An exposed strand edge offers a binder backbone hydrogen bonds, but water offers them too. On this archaeal universal stress protein, the edge lay beside a hydrophobic patch bordered by acids and lysines, so a binder had to reconcile strand pairing, nonpolar packing and charge.

Target sequence: MRILVPIADRKLGFRALDVAIDEAKLRNWKVVVMCSLPGGDKTTSEDVERAENLLNEAVEIAKSKGVDAEKVLSVRGKGAGEDIVSFSEEIKAEMIVMGCGIVKDQFTHELRDTTKYVILNSKKPVILVK

Starting minibinder: DILAEARRRGYEVRVDEDGTVTIQPADAGPPDVVLRVDQSDSDDPAAVARDLERAVRDLLALAEQLPDIPFALRFRPPRPQ

Predicted starting complex, target first:
């Protein structure tokens, strides 16, 4: 059984990861940590390197806390929310845990398109982390 | 009292064994979407109350924005003793 954890940064992304680790421990599940990049000319080698470093650090955090972890770097030709949902179905994830997409002081009034897509389209439970 | 407001709007309020405050629609099955908010490490009761009030406002705003989705809130797990 798998929990999909999409991340984009250390701050909110690792808070989401910590929540996913707690949920995985309760259920004896594993986490799959995911970065989703736009692909094509919009994605540089530096973007890829940054994503790989982020994913490596995330996997080490999960392993240090006793949770099996995998990493995935996705280079997409679709919206990030669609990529997250379709990949969750591909890996048969039982849950998605992700950051709430907070723009400074504006969560209650600015639900990001990615977050909105995921909560409207996921057939599995979603935990939004602030 | 923000918890009383949530109850007036049809939410059930529960404190779990680990000290997490769970707020969810009454008589609902398992929630499809859970908003998880971890409290800062401050032990100041006024700061805790303000953080909880903010979290409940966020929950209610999400429910108003997307009324077809049964949102739940989980606020702050307990520290190990």

The binder paired its third strand with target Val126, Leu128 and Lys130, while its second helix and the following loop lay alongside. All structures and binding effects described here were computed, not measured. Each candidate carried binder mutations made on the template, the best design up to that point.

## Candidate 1: position 57

Arginine 57 to glutamine changed a second-helix residue with no lasting target contact. Binding held roughly steady, per the model. Gln57 also stayed clear of the target, which probably explained the indifference, and the template was kept.

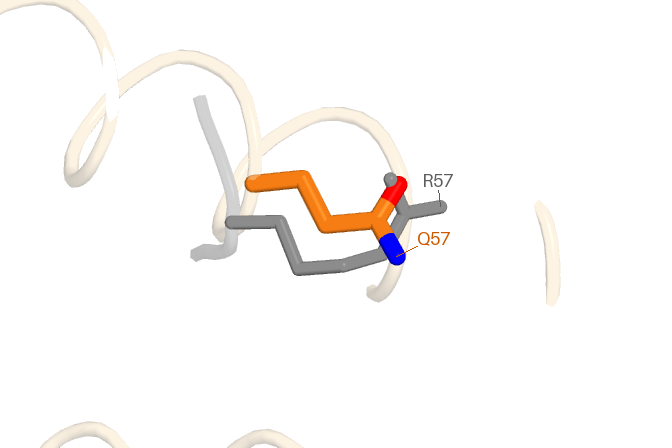
Arginine 57 to glutamine, with the old side chain gray and the new one orange; target residues, blue in the close-ups, are too distant to appear here. The close-ups each come from a single predicted structure, whose polar contacts are dashed; the description keeps to bonds found in a majority of the models.

## Candidate 2: position 58

Aspartate 58 to threonine replaced a helix residue that rested against target Lys130 and formed a salt bridge with it. With threonine in place, predicted binding fell sharply. No reliable bound arrangement emerged, suggesting that a short neutral side chain could not substitute for the charge pair.

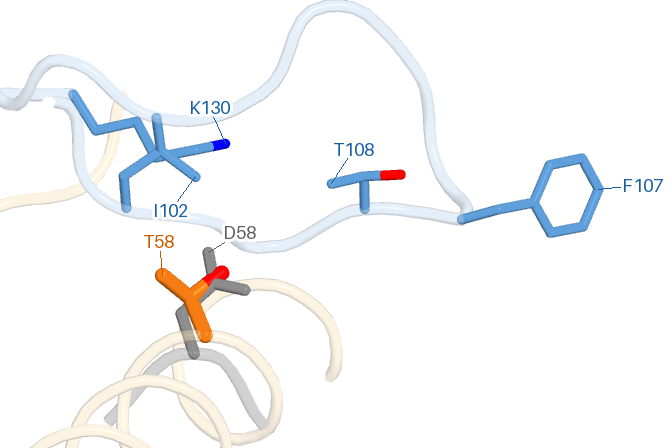
Aspartate 58 to threonine, with target Ile102, Phe107, Thr108 and Lys130.

## Candidate 3: position 39

Glutamine 39 to alanine trimmed a loop residue that did not engage the target. This boosted predicted binding, and the candidate became the template. Ala39 made no contact either, but binder Gln65 gained a hydrogen bond to the backbone of target Leu111, and binder Leu66 settled against that leucine. Any benefit was presumably indirect.

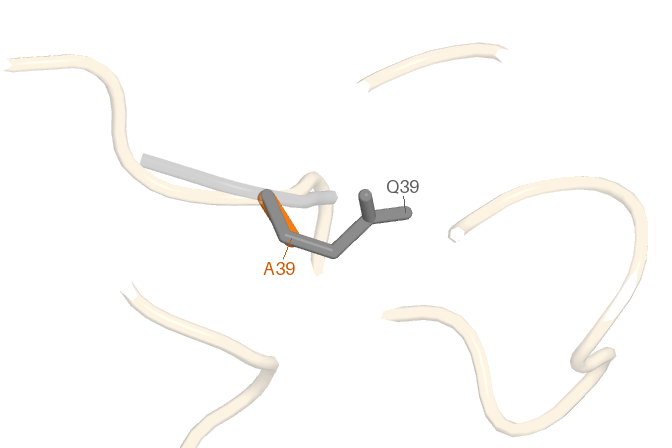
Glutamine 39 to alanine, with no target residue near enough to draw.

## Candidate 4: positions 32, 62 and 65

Aspartate 32 to valine, leucine 62 to isoleucine and glutamine 65 to valine came together. Loop residue Asp32 had paired backbones with target Val126; on the helix, Leu62 touched target Ile102 and Leu111, and Gln65 both touched and hydrogen-bonded Leu111. The modelled grip loosened. Val32 kept its bond, but Ile62 reached only Ile102 and Val65 disengaged. Losing hold of Leu111 was a plausible cause, though no mutation was isolated.

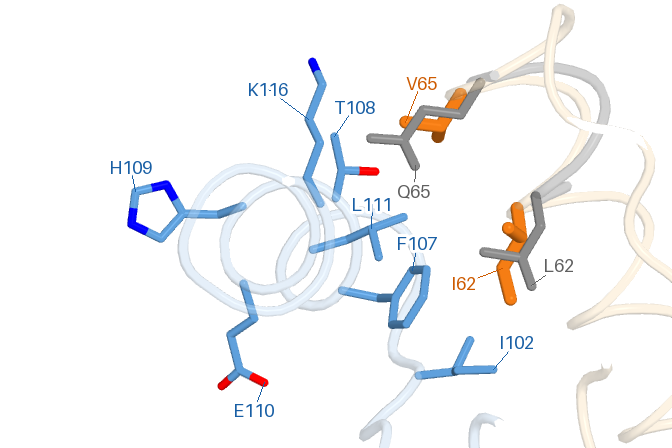
Glutamine 65 to valine and leucine 62 to isoleucine, with target residues including Ile102 and Leu111.

## Candidate 5: positions 33 and 54

Valine 33 to proline altered a loop residue lying against target Ile119 and Leu128, while arginine 54 to glutamate reversed an unpartnered helix charge. Afterward, predicted affinity was higher, and both were carried forward. Pro33 touched target Ile119 and Val126, and Glu54 formed salt bridges with target Lys104 and Lys130. Binder Asp32 now bonded the Val126 backbone through its side chain. Better charge matching and a stiffer loop could each have helped.

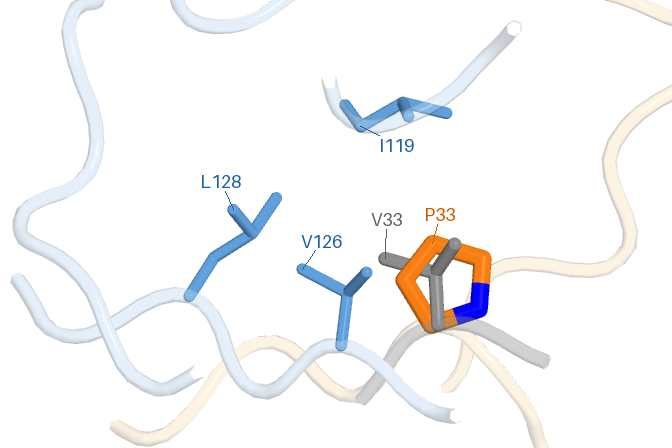
Valine 33 to proline, with target Ile119, Val126 and Leu128.

## Candidate 6: position 79

Arginine 79 to lysine changed a loop residue that only grazed target Asp22. The modelled association was strongly disfavored relative to the template. Lys79 had no stable partner, and binder Arg36 moved from target Val19 to Ile127. These small shifts did not explain so large a loss.

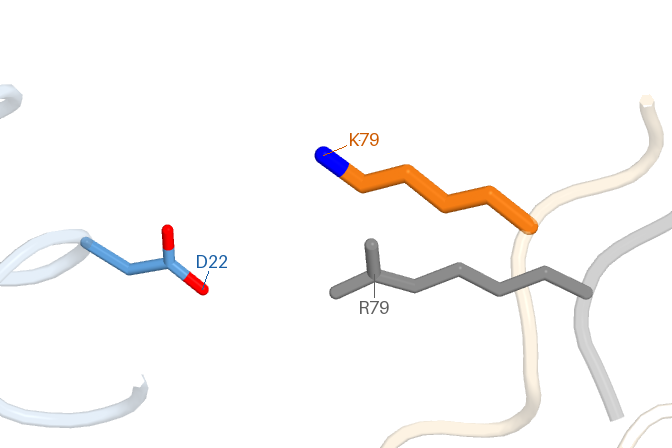
Arginine 79 to lysine, with target Asp22.

## Candidate 7: positions 37, 61 and 65

This candidate combined valine 37 to isoleucine, alanine 61 to glycine and glutamine 65 to glutamate. Strand residue Val37 had touched target Lys130, helix residue Ala61 touched target His109, and Gln65 contacted target Glu110 and bonded the His109 and Leu111 backbones. Binding dropped steeply, per the model. Ile37 kept its contact, Gly61 scarcely reached His109, and Glu65 paired with target Lys116. The binder shifted, losing the backbone bond from its Val34 to target Leu128. Glycine may have weakened the helix, but blame could not be assigned.

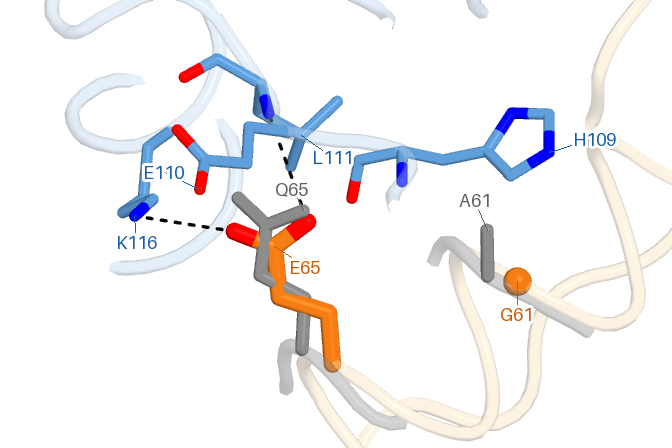
Glutamine 65 to glutamate and alanine 61 to glycine, with target His109, Glu110, Leu111 and Lys116.

## Candidate 8: position 58

Aspartate 58 to lysine reversed a charge that by now bridged target Lys104 and Lys130, beside Ile102. With lysine in place, computed binding fell heavily. The binder had no dependable placement, probably because repulsion had replaced two attractions.

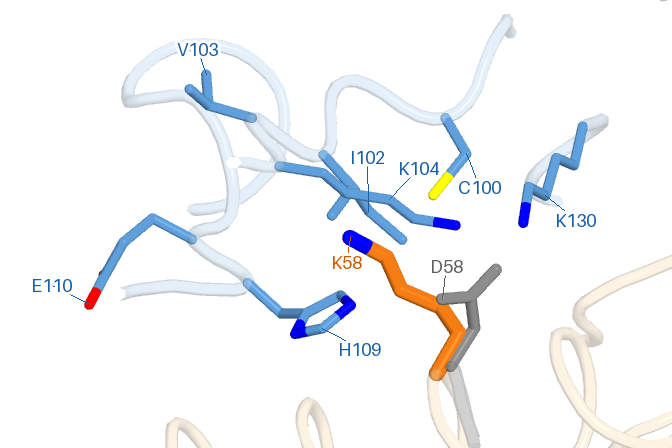
Aspartate 58 to lysine, laid onto the template's pose, with target residues including Lys104 and Lys130.

## Candidate 9: position 66

Leucine 66 to serine changed a loop residue nestled against target Leu111, Lys116 and Leu120. This greatly reduced predicted binding. Ser66 lost those contacts, and binder Gln65 lost its bond to Leu111. Serine was likely too small and polar to cover this hydrophobic surface.

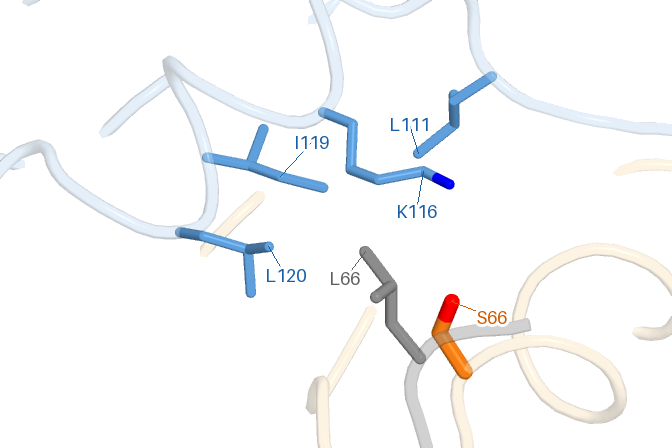
Leucine 66 to serine, with target Leu111, Lys116, Ile119 and Leu120.

## Candidate 10: positions 62 and 69

Leucine 62 to valine shortened the residue touching target Ile102 and Leu111, and isoleucine 69 to aspartate changed a loop residue touching target Ile119 and Leu120. The predicted grip loosened drastically. No trustworthy complex resulted. Shorter reach and a charge forced against nonpolar side chains could both have contributed.

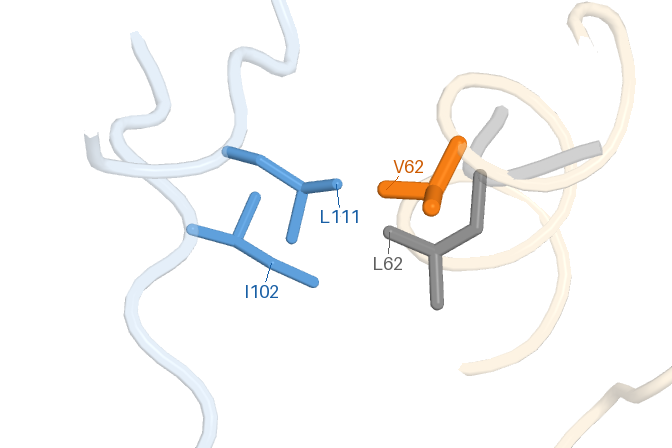
Leucine 62 to valine, laid onto the template's pose, with target Ile102 and Leu111.

## Candidate 11: positions 34, 58 and 62

Valine 34 to arginine, aspartate 58 to tyrosine and leucine 62 to alanine were combined. Val34 had paired backbones with target Val126 and Leu128, Asp58 held both lysines, and Leu62 covered target Ile102 and Leu111. Predicted affinity was far lower, and the binder's position was uncertain. Removing the acid may have sufficed, judging from the single mutations at 58.

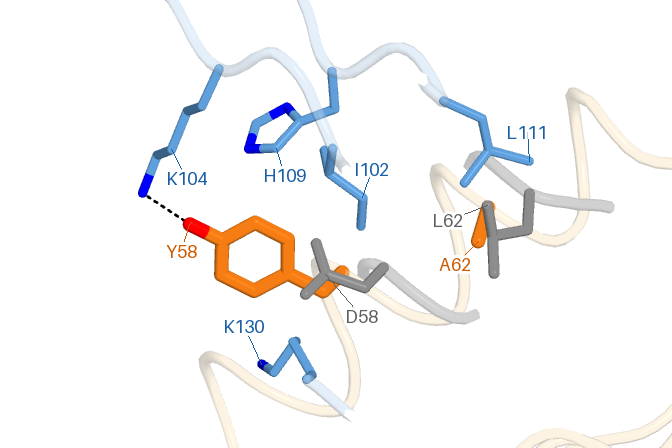
Aspartate 58 to tyrosine and leucine 62 to alanine, with target Ile102, Lys104, His109, Leu111 and Lys130.

## Candidate 12: position 36

Arginine 36 to valine changed a strand residue that touched target Val19 and paired backbones with target Leu128 and Lys130. The modelled association was favored, making this the template. Val36 kept those interactions and added target Ile127, while binder Arg74 regained a salt bridge with target Glu23. A compact nonpolar residue apparently suited this spot better than a long charged one.

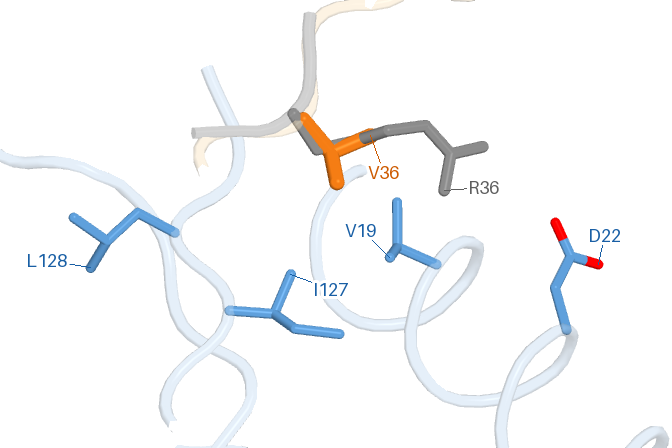
Arginine 36 to valine, with target Val19, Asp22, Ile127 and Leu128.

## Candidate 13: position 58

Aspartate 58 to arginine replaced the acid bridging target Lys104 and Lys130. Binding dropped, per the model. Arg58 lay against target Ile102 and Lys130, close to the lysine's positive charge, and binder Glu54 lost both salt bridges. Added packing seemingly could not repay the electrostatic cost.

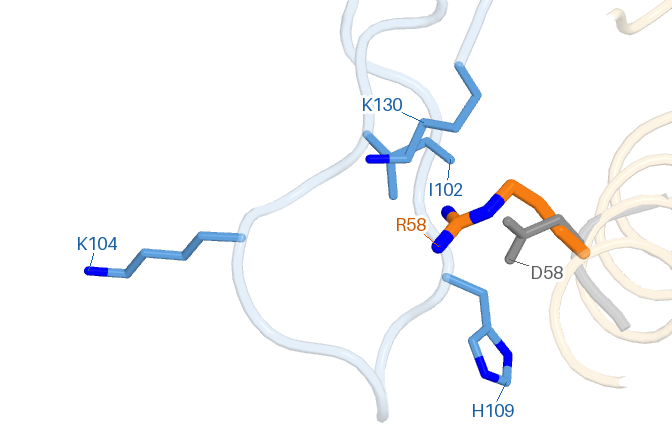
Aspartate 58 to arginine, with target Ile102, Lys104, His109 and Lys130.

## Candidate 14: positions 35, 54 and 58

Leucine 35 to glutamate accompanied glutamate 54 to aspartate and aspartate 58 to alanine. Strand residue Leu35 had touched target Cys100 and Leu128, and both acids bridged target Lys104 and Lys130. With these in place, predicted binding fell a long way. Glu35 and Ala58 only brushed the target, and Asp54 reached Lys104 alone. Weakened packing and an unpaired Lys130 probably shared responsibility.

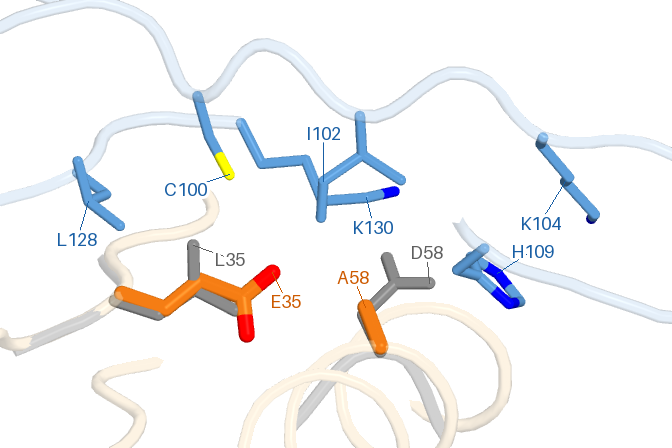
Aspartate 58 to alanine and leucine 35 to glutamate, with target residues including Cys100, Leu128 and Lys130.

## Candidate 15: position 34

Valine 34 to arginine, now alone, changed the residue whose backbone bonded target Val126 and Leu128. This reduced computed binding. Arg34 kept both bonds and touched target Ile127, but binder Pro33 lost target Leu128 and binder Ile69 lost target Leu120. The long charged side chain may have unsettled neighboring packing.

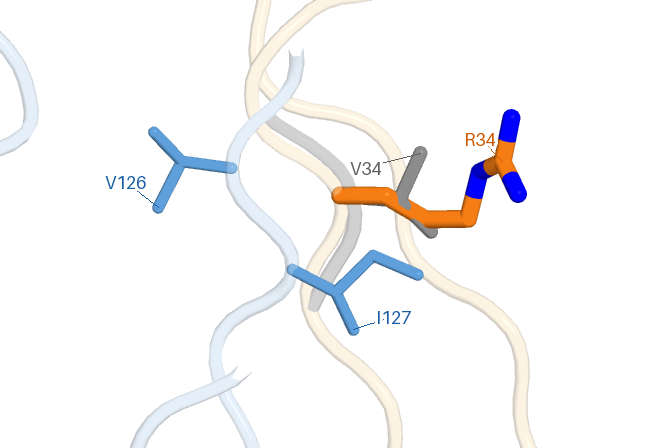
Valine 34 to arginine, with target Val126 and Ile127.

## Candidate 16: position 34

Valine 34 to isoleucine enlarged the same backbone-pairing residue. The modelled grip neither tightened nor loosened appreciably, so valine stayed. Ile34 preserved both bonds and added nothing, consistent with two similar, strand-favoring side chains.

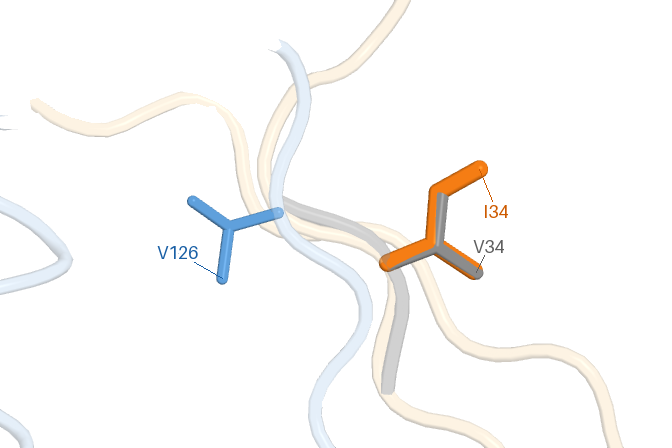
Valine 34 to isoleucine, with target Val126.

## Candidate 17: positions 71, 74 and 79

Phenylalanine 71 to tryptophan joined arginine 74 to methionine and arginine 79 to glutamine. Loop residue Phe71 had touched target Ile119, while Arg74, on the fourth strand, bridged target Glu23 and Arg79 bridged target Asp22. Predicted affinity was lower. Trp71 spread across target Leu111, Ile119 and Leu128, but both bridges vanished, as did binder Gln65's bond to Leu111. Lost charge pairs or crowding by tryptophan might have been responsible.

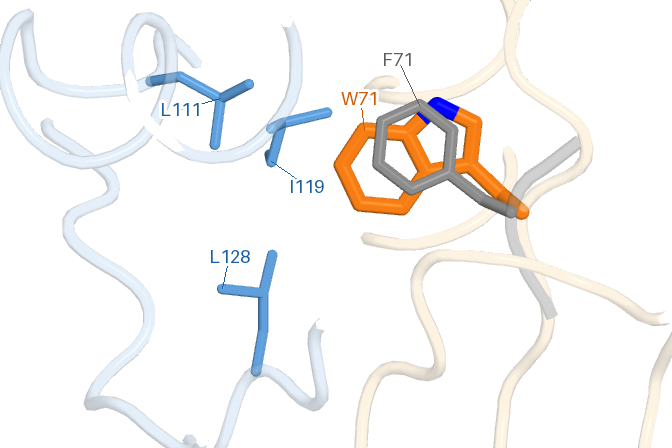
Phenylalanine 71 to tryptophan, with target Leu111, Ile119 and Leu128.

## Candidate 18: positions 36, 65 and 79

This candidate carried valine 36 to alanine, glutamine 65 to glutamate and arginine 79 to tyrosine. Val36 had touched target Val19 and Ile127, Gln65 contacted target Glu110 and bonded the His109 and Leu111 backbones, and Arg79 bridged target Asp22. The modelled association was favored over the template, and all three were kept. Ala36 retained only its backbone bonds, and Tyr79 had no lasting partner. Glu65 touched Glu110 and Leu111, kept the Leu111 bond and bridged target Lys116. That bridge may have helped, but it also formed in candidate 7, so it guaranteed nothing.

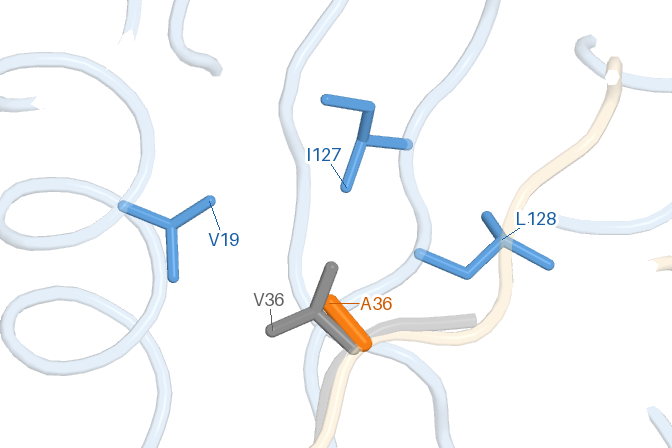
Valine 36 to alanine, with target Val19, Ile127 and Leu128.

## What the predictions favored

Candidate 18 was the best design overall, with a confidently modelled interface and far stronger predicted binding than the start.

Final sequence: DILAEARRRGYEVRVDEDGTVTIQPADAGPPDPVLAVDASDSDDPAAVARDLEEAVRDLLALAEELPDIPFALRFRPPYPQ

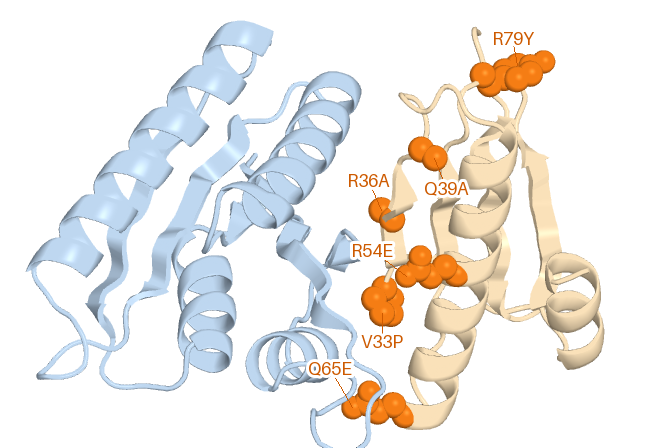
The final complex, with the target pale blue, the binder pale orange and side chains differing from the start as orange spheres.

The predictions favored backbone pairing from binder positions 34 and 36 to target Val126, Leu128 and Lys130, with compact nonpolar side chains there rather than arginine. Acids suited the target's Lys104 and Lys130, above all binder Asp58, supported by Glu54. The best design also placed Glu65 against target Lys116, and Arg74 and Arg76 against target Glu23 and Asp22, although their separate contributions were untested.

Binder Leu35, Leu62, Leu66, Ile69 and Phe71 supplied hydrophobic cover across target Cys100, Ile102, Leu111, Ile119, Leu120 and Leu128, with the clearest evidence for Leu66. The models argued against shrinking this cluster or making it polar, and against replacing the acid at 58 with a neutral or positive residue.